The target was F-box only protein 39-like from Camelus, possibly a single domain of it.

Target sequence: MEQSSQSQHLCPHLSSPLALFQKLTFEFNNNHESLDEELHLLILSCRKLFYFKIWAFLDVKFVERILKSQEEGQCALRTLKVRIYTNRCETNEEDRTLREIYRKYRKLIDSELNYFVIAYPMM

Starting nanobody (VHH), numbered sequentially along the chain: EVQLVESGGGLVQAGGSLRLFCAASGFTLKNAIVAWLRQAPGKRREWVALILSGGLTSYADSVKDRFTISRDNAKNTVSLQMNSLKPEDTAIYFCARLVGVGNWLWGQGTQVTVSS

Folding the sequences together gives this model.
């Protein structure tokens, strides 16, 4: 399923933008700028995306946003690998939030994801 | 009117280098998701490189370590530096900006030809 939605040019068999991105990997050990909305938009725009890895500083709620989108049928990941950092001393609240996310989406994680990894580098 | 225009294509010998530019008019590329794609004769269009608003990049395996995508906010351009070019890199190269879920604005493309 590699067809493109760039139908305005003379390439009639191009895959949609979604089909062009089946695996995305970002490895970026940089600042803590918020990437959550941009990455979510990218994931929603790549409906053939089955592998997403990002080793960057992300908010813990980013994971929930992706899982909710998959529950709603907006993406179909098989591999999700995310590194999460906090830049504040709020680790107890983030741990509680992660546990709640795991609890809420346990069935989806177990049934749809071959690999689900959340790295918590301060541990 | 909003548009993207690619430039910098041409003929180059294998092992050589070339730099492509994607210029935006009518909007800024500063906070844009921008991708480079290419299409060789008789082949499907394929992803080459992607840059996020914060400068985070991703590359197709076939070009990793040879190509570099970058953004120049002062000139409102995104560029693709292509090193160690091979004949299989011969293609029309397109830049694209994500403008909504699944909706991309395309440039017209620029031809790159790599001779042996």
């Amino acid at each position: 399923m590699e067809q493109s939605s760039q139908s305005q040019h003379l390439c009639p068999h191009l895959s949609s933008p979604l089909a062009l991105f089946q695996k995305l990997t970002f490895e970026f050990n940089n600042n803590h700028e918020s990437l959550d909305e941009e990455l979510h938009l990218l994931i929603l725009s790549c409906r053939k995306l089955f592998y997403f890895k990002i080793w960057a500083f992300l908010d813990v709620k980013f994971v929930e946003r992706i899982l909710k989108s998959q529950e709603e049928g907006q993406c179909a990941l098989r591999t999700l690998k995310v590194r999460i950092y906090t830049n504040r001393c709020e680790t107890n609240e983030e741990d509680r939030t992660l546990r709640e996310i795991y609890r809420k989406y346990r069935k989806l994680i177990d049934s749809e994801l071959n690999y689900f990894v959340i790295a918590y580098p301060m541990m | 009117e909003v548009q993207l225009v690619e430039s910098g294509g041409g003929l180059v010998q294998a092992g050589g280098s070339l730099r492509l530019f994607c210029a935006a008019s009518g909007f800024t590329l500063k906070n844009a998701i921008v991708a480079w794609l290419r299409q060789a004769p008789g082949k499907r269009r394929e992803w080459v490189a992607l840059i996020l608003s914060g400068g985070l990049t991703s590359y197709a395996d076939s070009v990793k370590d040879r190509f570099t995508i970058s953004r120049d906010n002062a000139k409102n351009t995104v560029s693709l530096q292509m090193n160690s070019l091979k004949p299989e890199d011969t293609a029309i190269y397109f830049c694209a900006r994500l403008v909504g879920v699944g909706n991309w604005l395309w440039g017209q493309g620029t031809q790159v030809t790599v001779s042996s």

All structures and effects on binding described here were computed predictions, and none was measured.

## Mutant 1: L98F

L98F, in the binder's CDR3, reduced predicted binding. The leucine had rested against the target's L41, L42 and S45, whereas phenylalanine reached only L41 and S45. The binder shifted, gaining contacts with target L18 and L35 but losing others, including the hydrogen bond from its G102 backbone to target S45. The rigid ring probably fitted this helical surface less well. The starting sequence remained the working design.

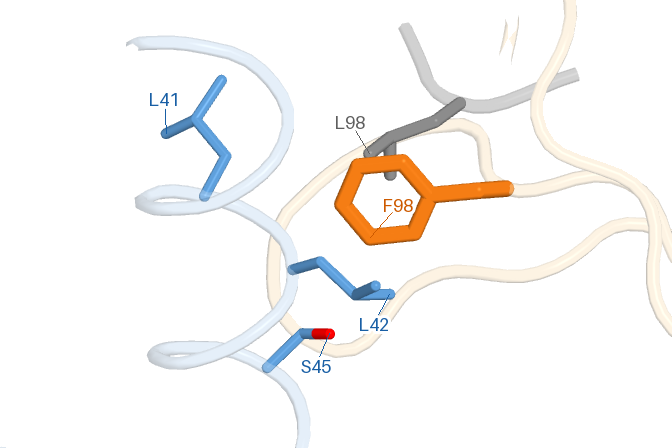
L98F beside target L41, L42 and S45, with the old side chain in gray, the new one in orange and target residues in blue. In every panel, a dashed line is a polar contact in that particular model; a bond that most other predictions lack is treated as absent in the text.

## Mutant 2: L52I

Predicted binding improved with L52I in CDR2. Isoleucine kept the leucine's contacts with target F26 and L39 and gave up the one with E38. As the binder repositioned, its G54 backbone gained a hydrogen bond to target E33, and its L56 reached target L35. Moving the side chain's branch nearer the backbone may have seated the loop better without sacrificing hydrophobic character. This mutant became the working design.

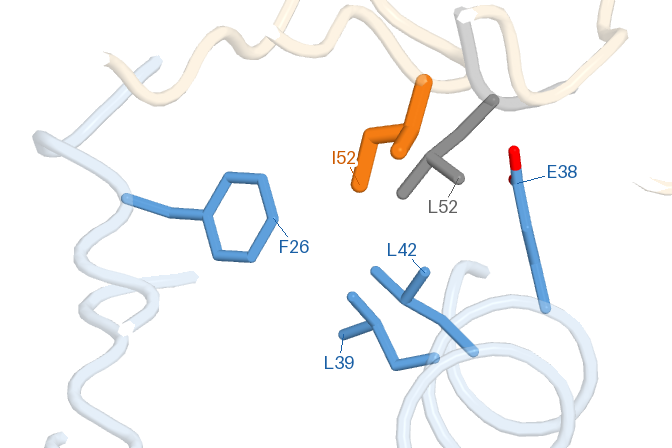
L52I with target F26, E38, L39 and L42.

## Mutant 3: G54K

G54K, also in CDR2, left predicted binding essentially unchanged. Glycine had made backbone hydrogen bonds to target N31 and E33. Lysine instead lay against N31, E33 and L35 and formed a salt bridge with E33. However, the binder moved and lost the salt bridge from its K64 to target E27, along with hydrophobic contacts to target L24 and L42. Gains and losses apparently balanced, and glycine stayed.

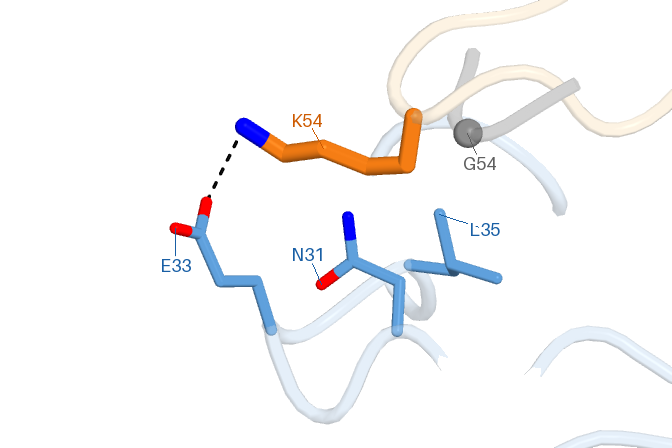
G54K near target N31, E33 and L35.

## Mutant 4: L56V

The CDR2 mutation L56V was computed to be unfavorable. Leucine had touched target F26, N29 and L35, while valine touched F26 and F28. The binder's G54 also lost its hydrogen bond to target E33. Valine, one carbon shorter, was probably too small to reach across to the target loop around N29 and L35. It was not kept.

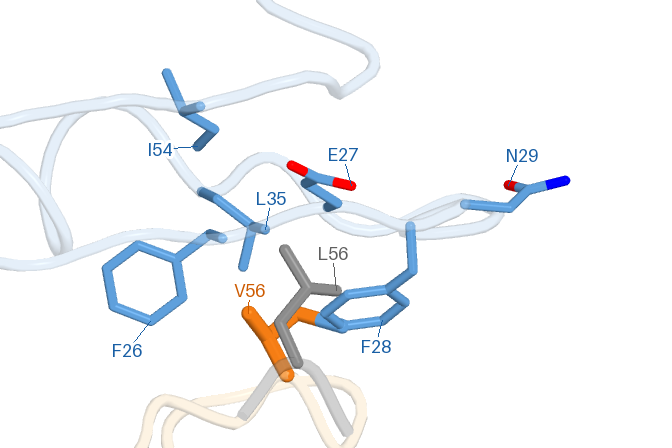
L56V with nearby target residues, including F26, F28, N29 and L35.

## Mutant 5: L98I

With L98I in CDR3, predicted binding fell. Isoleucine preserved the contacts with target L41 and L42 but lost S45, while binder L50 picked up target L24. Since both an isomer and a larger aromatic residue had fared worse here, the site seemed to prefer leucine's particular shape over hydrophobicity alone. L98 was retained.

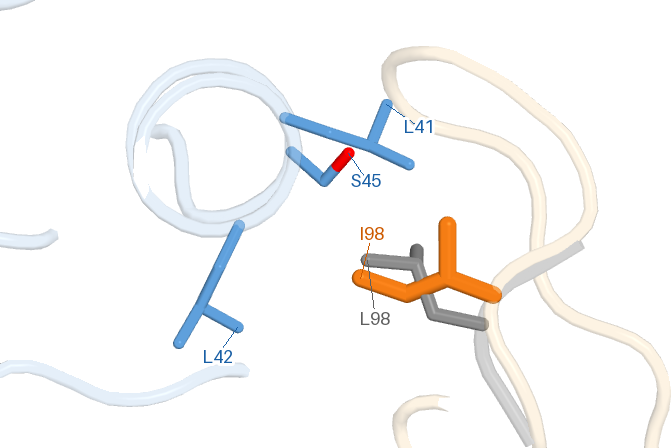
L98I beside target L41, L42 and S45.

## Mutant 6: L56F

L56F made no appreciable difference to predicted binding. The ring kept this CDR2 position in contact with target N29 and L35 and exchanged F26 for F28 and N30. Elsewhere, binder L50 lost target F26, I52 lost target L39, and K64 lost its salt bridge to target E27. The longer reach apparently just offset those losses, and the working design stood.

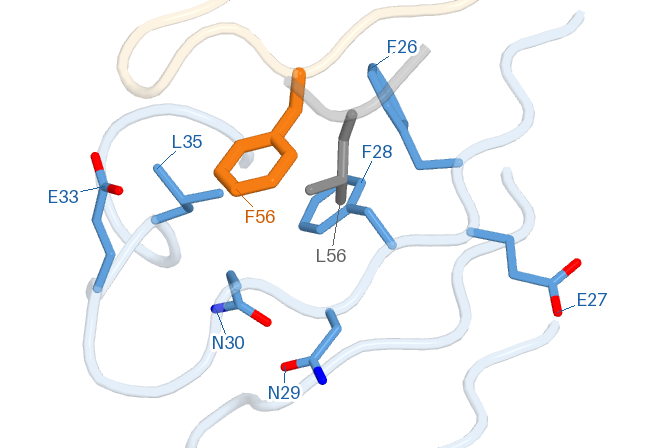
L56F among target residues including F26, F28, N29, N30 and L35.

## Mutant 7: L50Y

L50Y in CDR2 sharply reduced predicted binding. Leucine had sat against target F26 and L42, bridging a strand and a helix. The tyrosine mutant could not be placed reliably on the target, so its contacts were unknown. A bulky ring with a polar hydroxyl may have been too much for this hydrophobic space. The mutation was dropped.

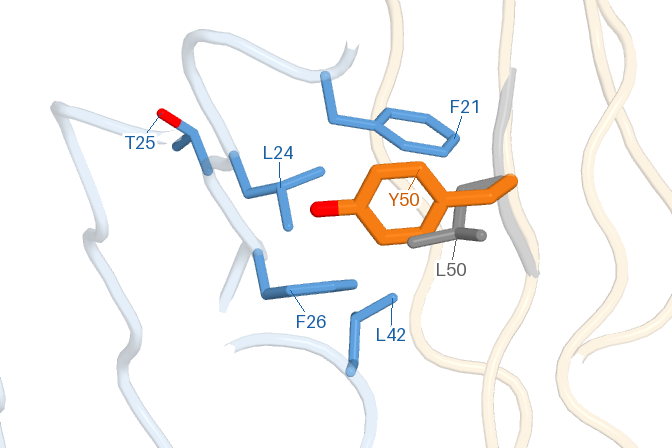
L50Y laid onto the earlier design's pose, with target F21, L24, T25, F26 and L42.

## Mutant 8: G54Q

Predicted binding stayed about level with G54Q. Like lysine, glutamine at this CDR2 position touched target N31, E33 and L35. It hydrogen-bonded to E33 in place of glycine's backbone bonds to N31 and E33, and binder W104 lost target L42. The position thus seemed to tolerate long polar side chains without profiting from them. Glycine was again retained.

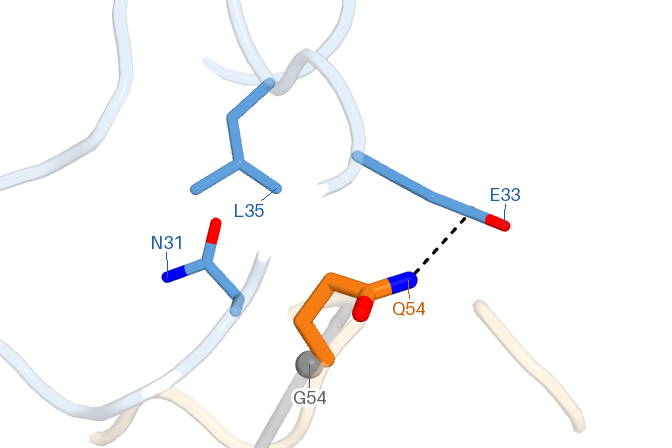
G54Q near target N31, E33 and L35.

## Mutant 9: W104T

W104T, in CDR3, was computed to be roughly neutral. Tryptophan had contacted target F21 and L42, whereas the much smaller threonine touched P17. Binder A96 and L98 gained target P17 and L18, respectively, but W47 lost target L24, and the backbone hydrogen bonds from G54 and G102 disappeared. The new contacts may have compensated, suggesting that the large ring was not essential here. W104 nevertheless stayed in the working design.

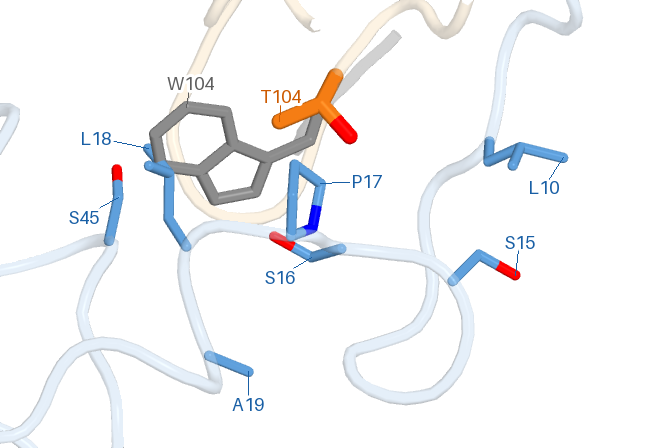
W104T with nearby target residues, including S15, S16, P17 and L18.

## Mutant 10: L56Y

L56Y in CDR2 was computed to be favorable. Where leucine had touched target F26, N29 and L35, tyrosine lay against F28, N30, E33 and L35 and hydrogen-bonded to both E33 and the N29 backbone. The binder shifted, gaining a contact with target L20 while losing one with L39 and its earlier polar links to target E33 and E27. Because phenylalanine had been neutral, the hydroxyl was the likely source of the gain: it suited a loop that offered polar partners beside hydrophobic ones. Y56 joined I52 in the working design.

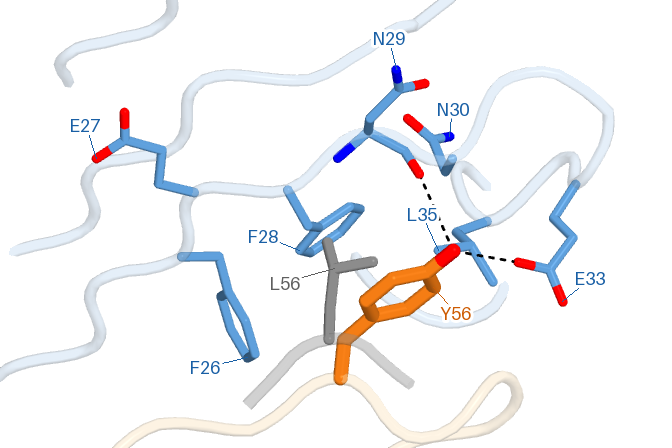
L56Y among target residues including F28, N29, N30, E33 and L35.

## Mutant 11: I33H

A large drop in predicted binding followed I33H in CDR1. Histidine touched target E38 and L42, as isoleucine had, and added a hydrogen bond to the E38 backbone. However, binder S53 lost its backbone bond to target E38, and Y56 lost its bond to target E33. The polar ring probably disturbed the neighboring CDR2 interactions, costing more than its own hydrogen bond supplied. Isoleucine was kept.

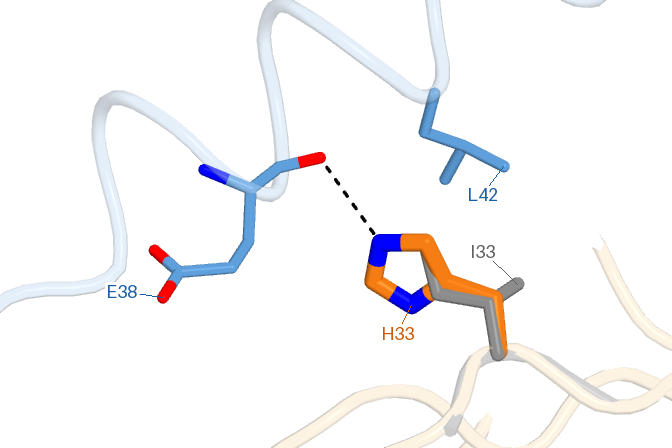
I33H with target E38 and L42, the old binder laid onto the new pose.

## Mutant 12: S53E

S53E lowered predicted binding. This CDR2 serine had hydrogen-bonded to target E38 through both its backbone and its side chain. Glutamate kept only the backbone bond and brought a negative charge close to that of E38. Replacing a hydrogen-bond donor with a repelling carboxylate was the likely cause, and the mutant was set aside.

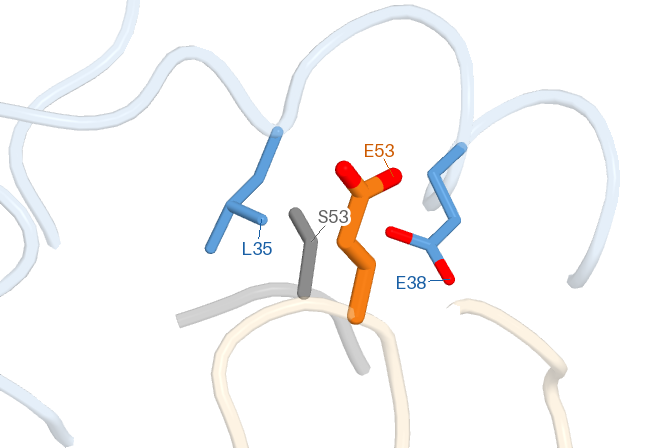
S53E near target L35 and E38.

## Mutant 13: T57P

T57P in CDR2 improved predicted binding. Threonine and proline both only grazed target T25 and F26. Elsewhere, binder A35 gained target F21 and W47 lost target L20, changes that did not clearly explain the result. Proline restricts backbone rotation, so it may have steadied the segment between the binder's Y56 and S58. It was carried into the working design.

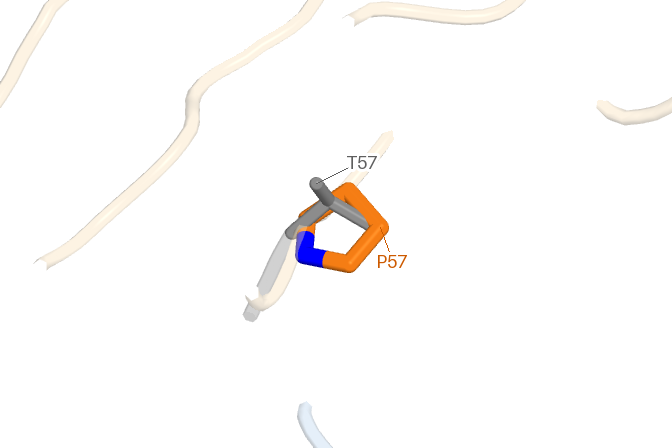
T57P, with no target residue close enough to be drawn.

## Mutant 14: K30S

Predicted binding was effectively unchanged by K30S in CDR1. Neither lysine nor serine made a consistent contact with the target, although the binder's placement altered. A side chain outside the interface presumably had little to contribute, whether charged or not. The working design kept K30.

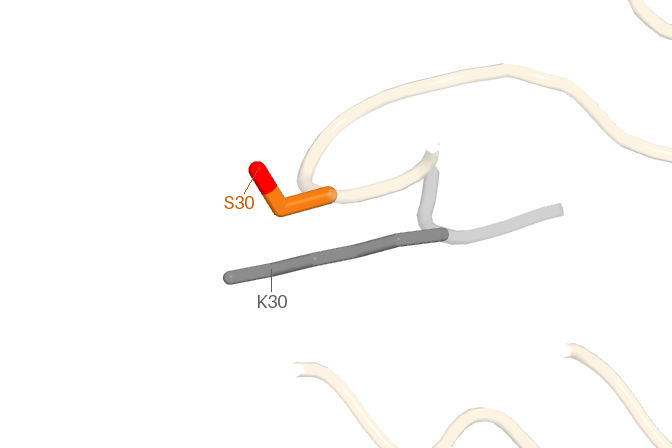
K30S, with no target residue near enough to show.

## Mutant 15: V101I

The CDR3 mutation V101I had no clear effect on predicted binding. Both residues contacted target L41 and L44, and the only addition was between the binder's framework R45 and target L14. The extra carbon found no new partner, so valine apparently already covered what this position could reach. It stayed in place.

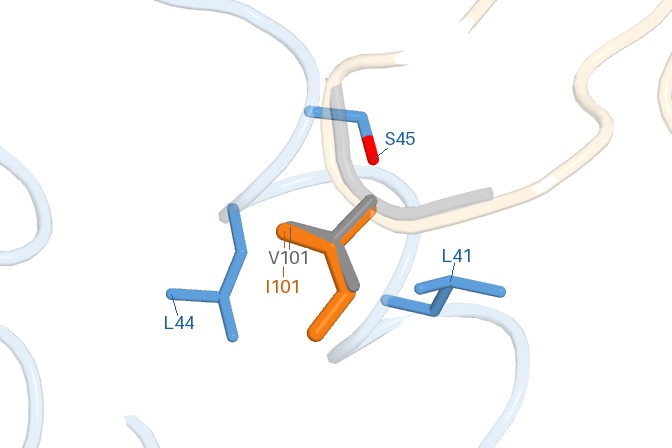
V101I beside target L41, L44 and S45.

## Mutant 16: Y56L

Y56L, which restored the original CDR2 leucine, was computed to be strongly unfavorable. Tyrosine's contacts with target F28, N30 and L35 and its hydrogen bond to the N29 backbone gave way to contacts with just F26 and N29. The binder moved, and its I52 exchanged target F28 for L35. With P57 now present, the result again suggested that this site rewarded a ring carrying a hydroxyl. Y56 remained.

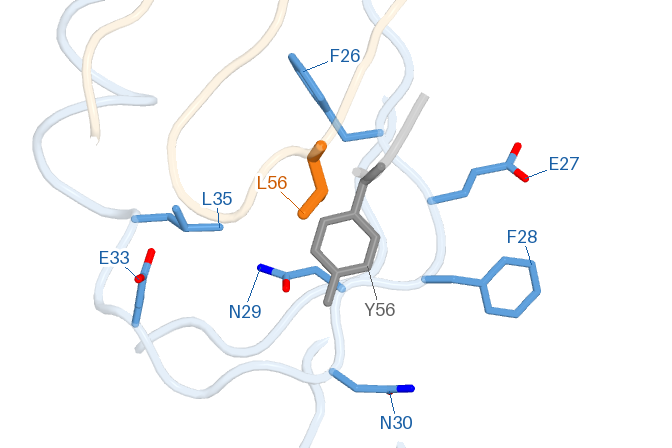
Y56L among target residues including F26, F28, N29, N30 and L35.

## Mutant 17: V99L+G100R+G102P

Together, the CDR3 mutations V99L+G100R+G102P improved predicted binding. Binder V99 had lacked a regular partner, and L99 brushed target L18. R100 rested against target L41, which glycine had only skimmed, while P102 gave up the backbone hydrogen bond to target S45 and made no lasting contact.

The binder settled differently: its L37 gained target L20, and its A96 and L98 gained target P17. In exchange, binder L98 left target L41 and S45, and L50 left target L42. Replacing two flexible glycines may have stiffened CDR3 in a shape that favored the target's P17–L20 helix, but no single mutation could be credited. All three entered the working design.

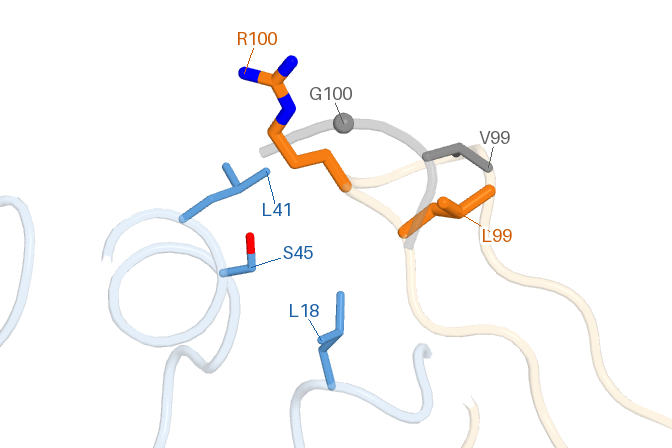
G100R and V99L with target L18, L41 and S45.

## Mutant 18: N31T+G54T+S58V

Predicted binding fell steeply with N31T+G54T+S58V, spanning CDR1 and CDR2. Beforehand, binder N31 had no stable contact, G54 lightly touched target E33, and S58 lay against target F26 while hydrogen-bonding to the T25 backbone. No trustworthy complex emerged for the mutant. Valine lacks serine's hydroxyl, which made loss of the T25 bond a plausible cause, but the three effects could not be separated. None was kept.

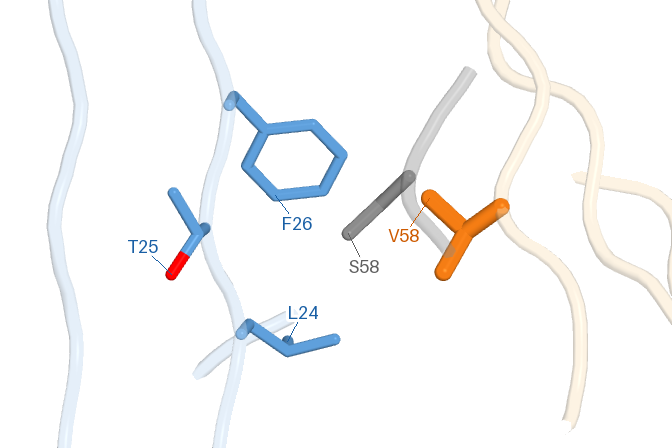
S58V beside target L24, T25 and F26.

## Mutant 19: P57T

Returning to threonine in CDR2 with P57T greatly reduced predicted binding. Proline had made only glancing contact with target T25 and F26, and threonine only with F26. Yet the binder shifted: its I52 lost target F28, and its A96 and L98 lost target P17, while contacts with target L41, L42 and L44 returned. This supported an indirect role for proline, perhaps in holding the loop's shape. P57 was retained.

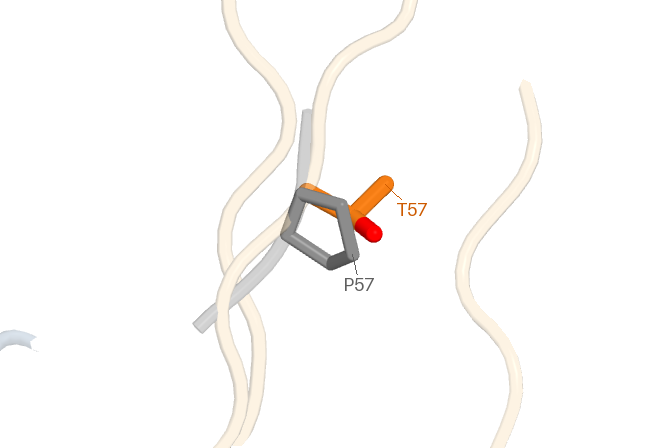
P57T, with no target residue within drawing range.

## The final design and what the target favored

The best design overall was mutant 17, carrying L52I+L56Y+T57P+V99L+G100R+G102P. Its interface was modelled with confidence, and its predicted binding was far better than that of the starting nanobody.

Final sequence: EVQLVESGGGLVQAGGSLRLFCAASGFTLKNAIVAWLRQAPGKRREWVALIISGGYPSYADSVKDRFTISRDNAKNTVSLQMNSLKPEDTAIYFCARLLRVPNWLWGQGTQVTVSS

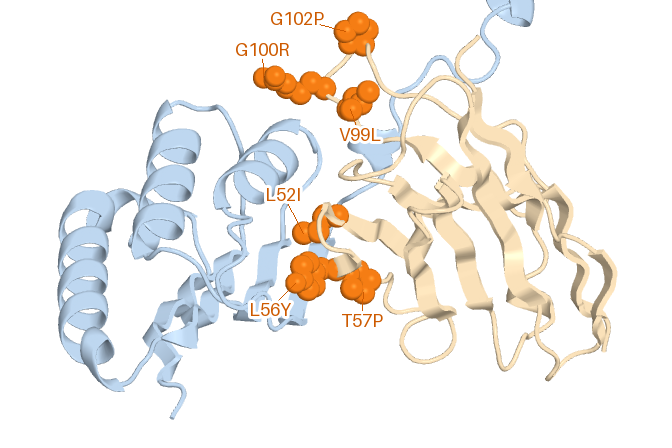
The whole final complex, with the target in pale blue, the binder in pale orange and side chains that differ from the start as orange spheres.

The predictions favored a hydrophobic center with well-placed hydrogen bonds around it. In CDR2, binder L50 covered target F21 and F26, and isoleucine at 52 met target F26, F28 and L39. Position 56 did best with tyrosine, whose ring lay against target F28, N30 and L35 while it hydrogen-bonded to E33. Small hydroxyl-bearing serines at 53 and 58 bonded to target E38 and the T25 backbone. Proline was preferred to threonine at 57, despite scarcely meeting the target.

A second patch, the target's P17, L18, L20 and F21, was covered by binder A96, L98 and W104 together with framework L37, R45, W47 and W106. The jointly introduced L99, R100 and P102 were favored as a set, with R100 against target L41. Binder D61 added a salt bridge to target K23. Binder positions 30, 54, 101 and 104 tolerated the single substitutions tried, without predicted gain.

The predictions argued against tyrosine at binder position 50, histidine at 33, a shorter or aliphatic replacement for Y56, and the N31T+G54T+S58V combination. Phenylalanine and isoleucine at 98 were also disfavored, though both were tried before CDR3 changed. Finally, they argued against placing a negative charge at binder position 53, next to the target's E38.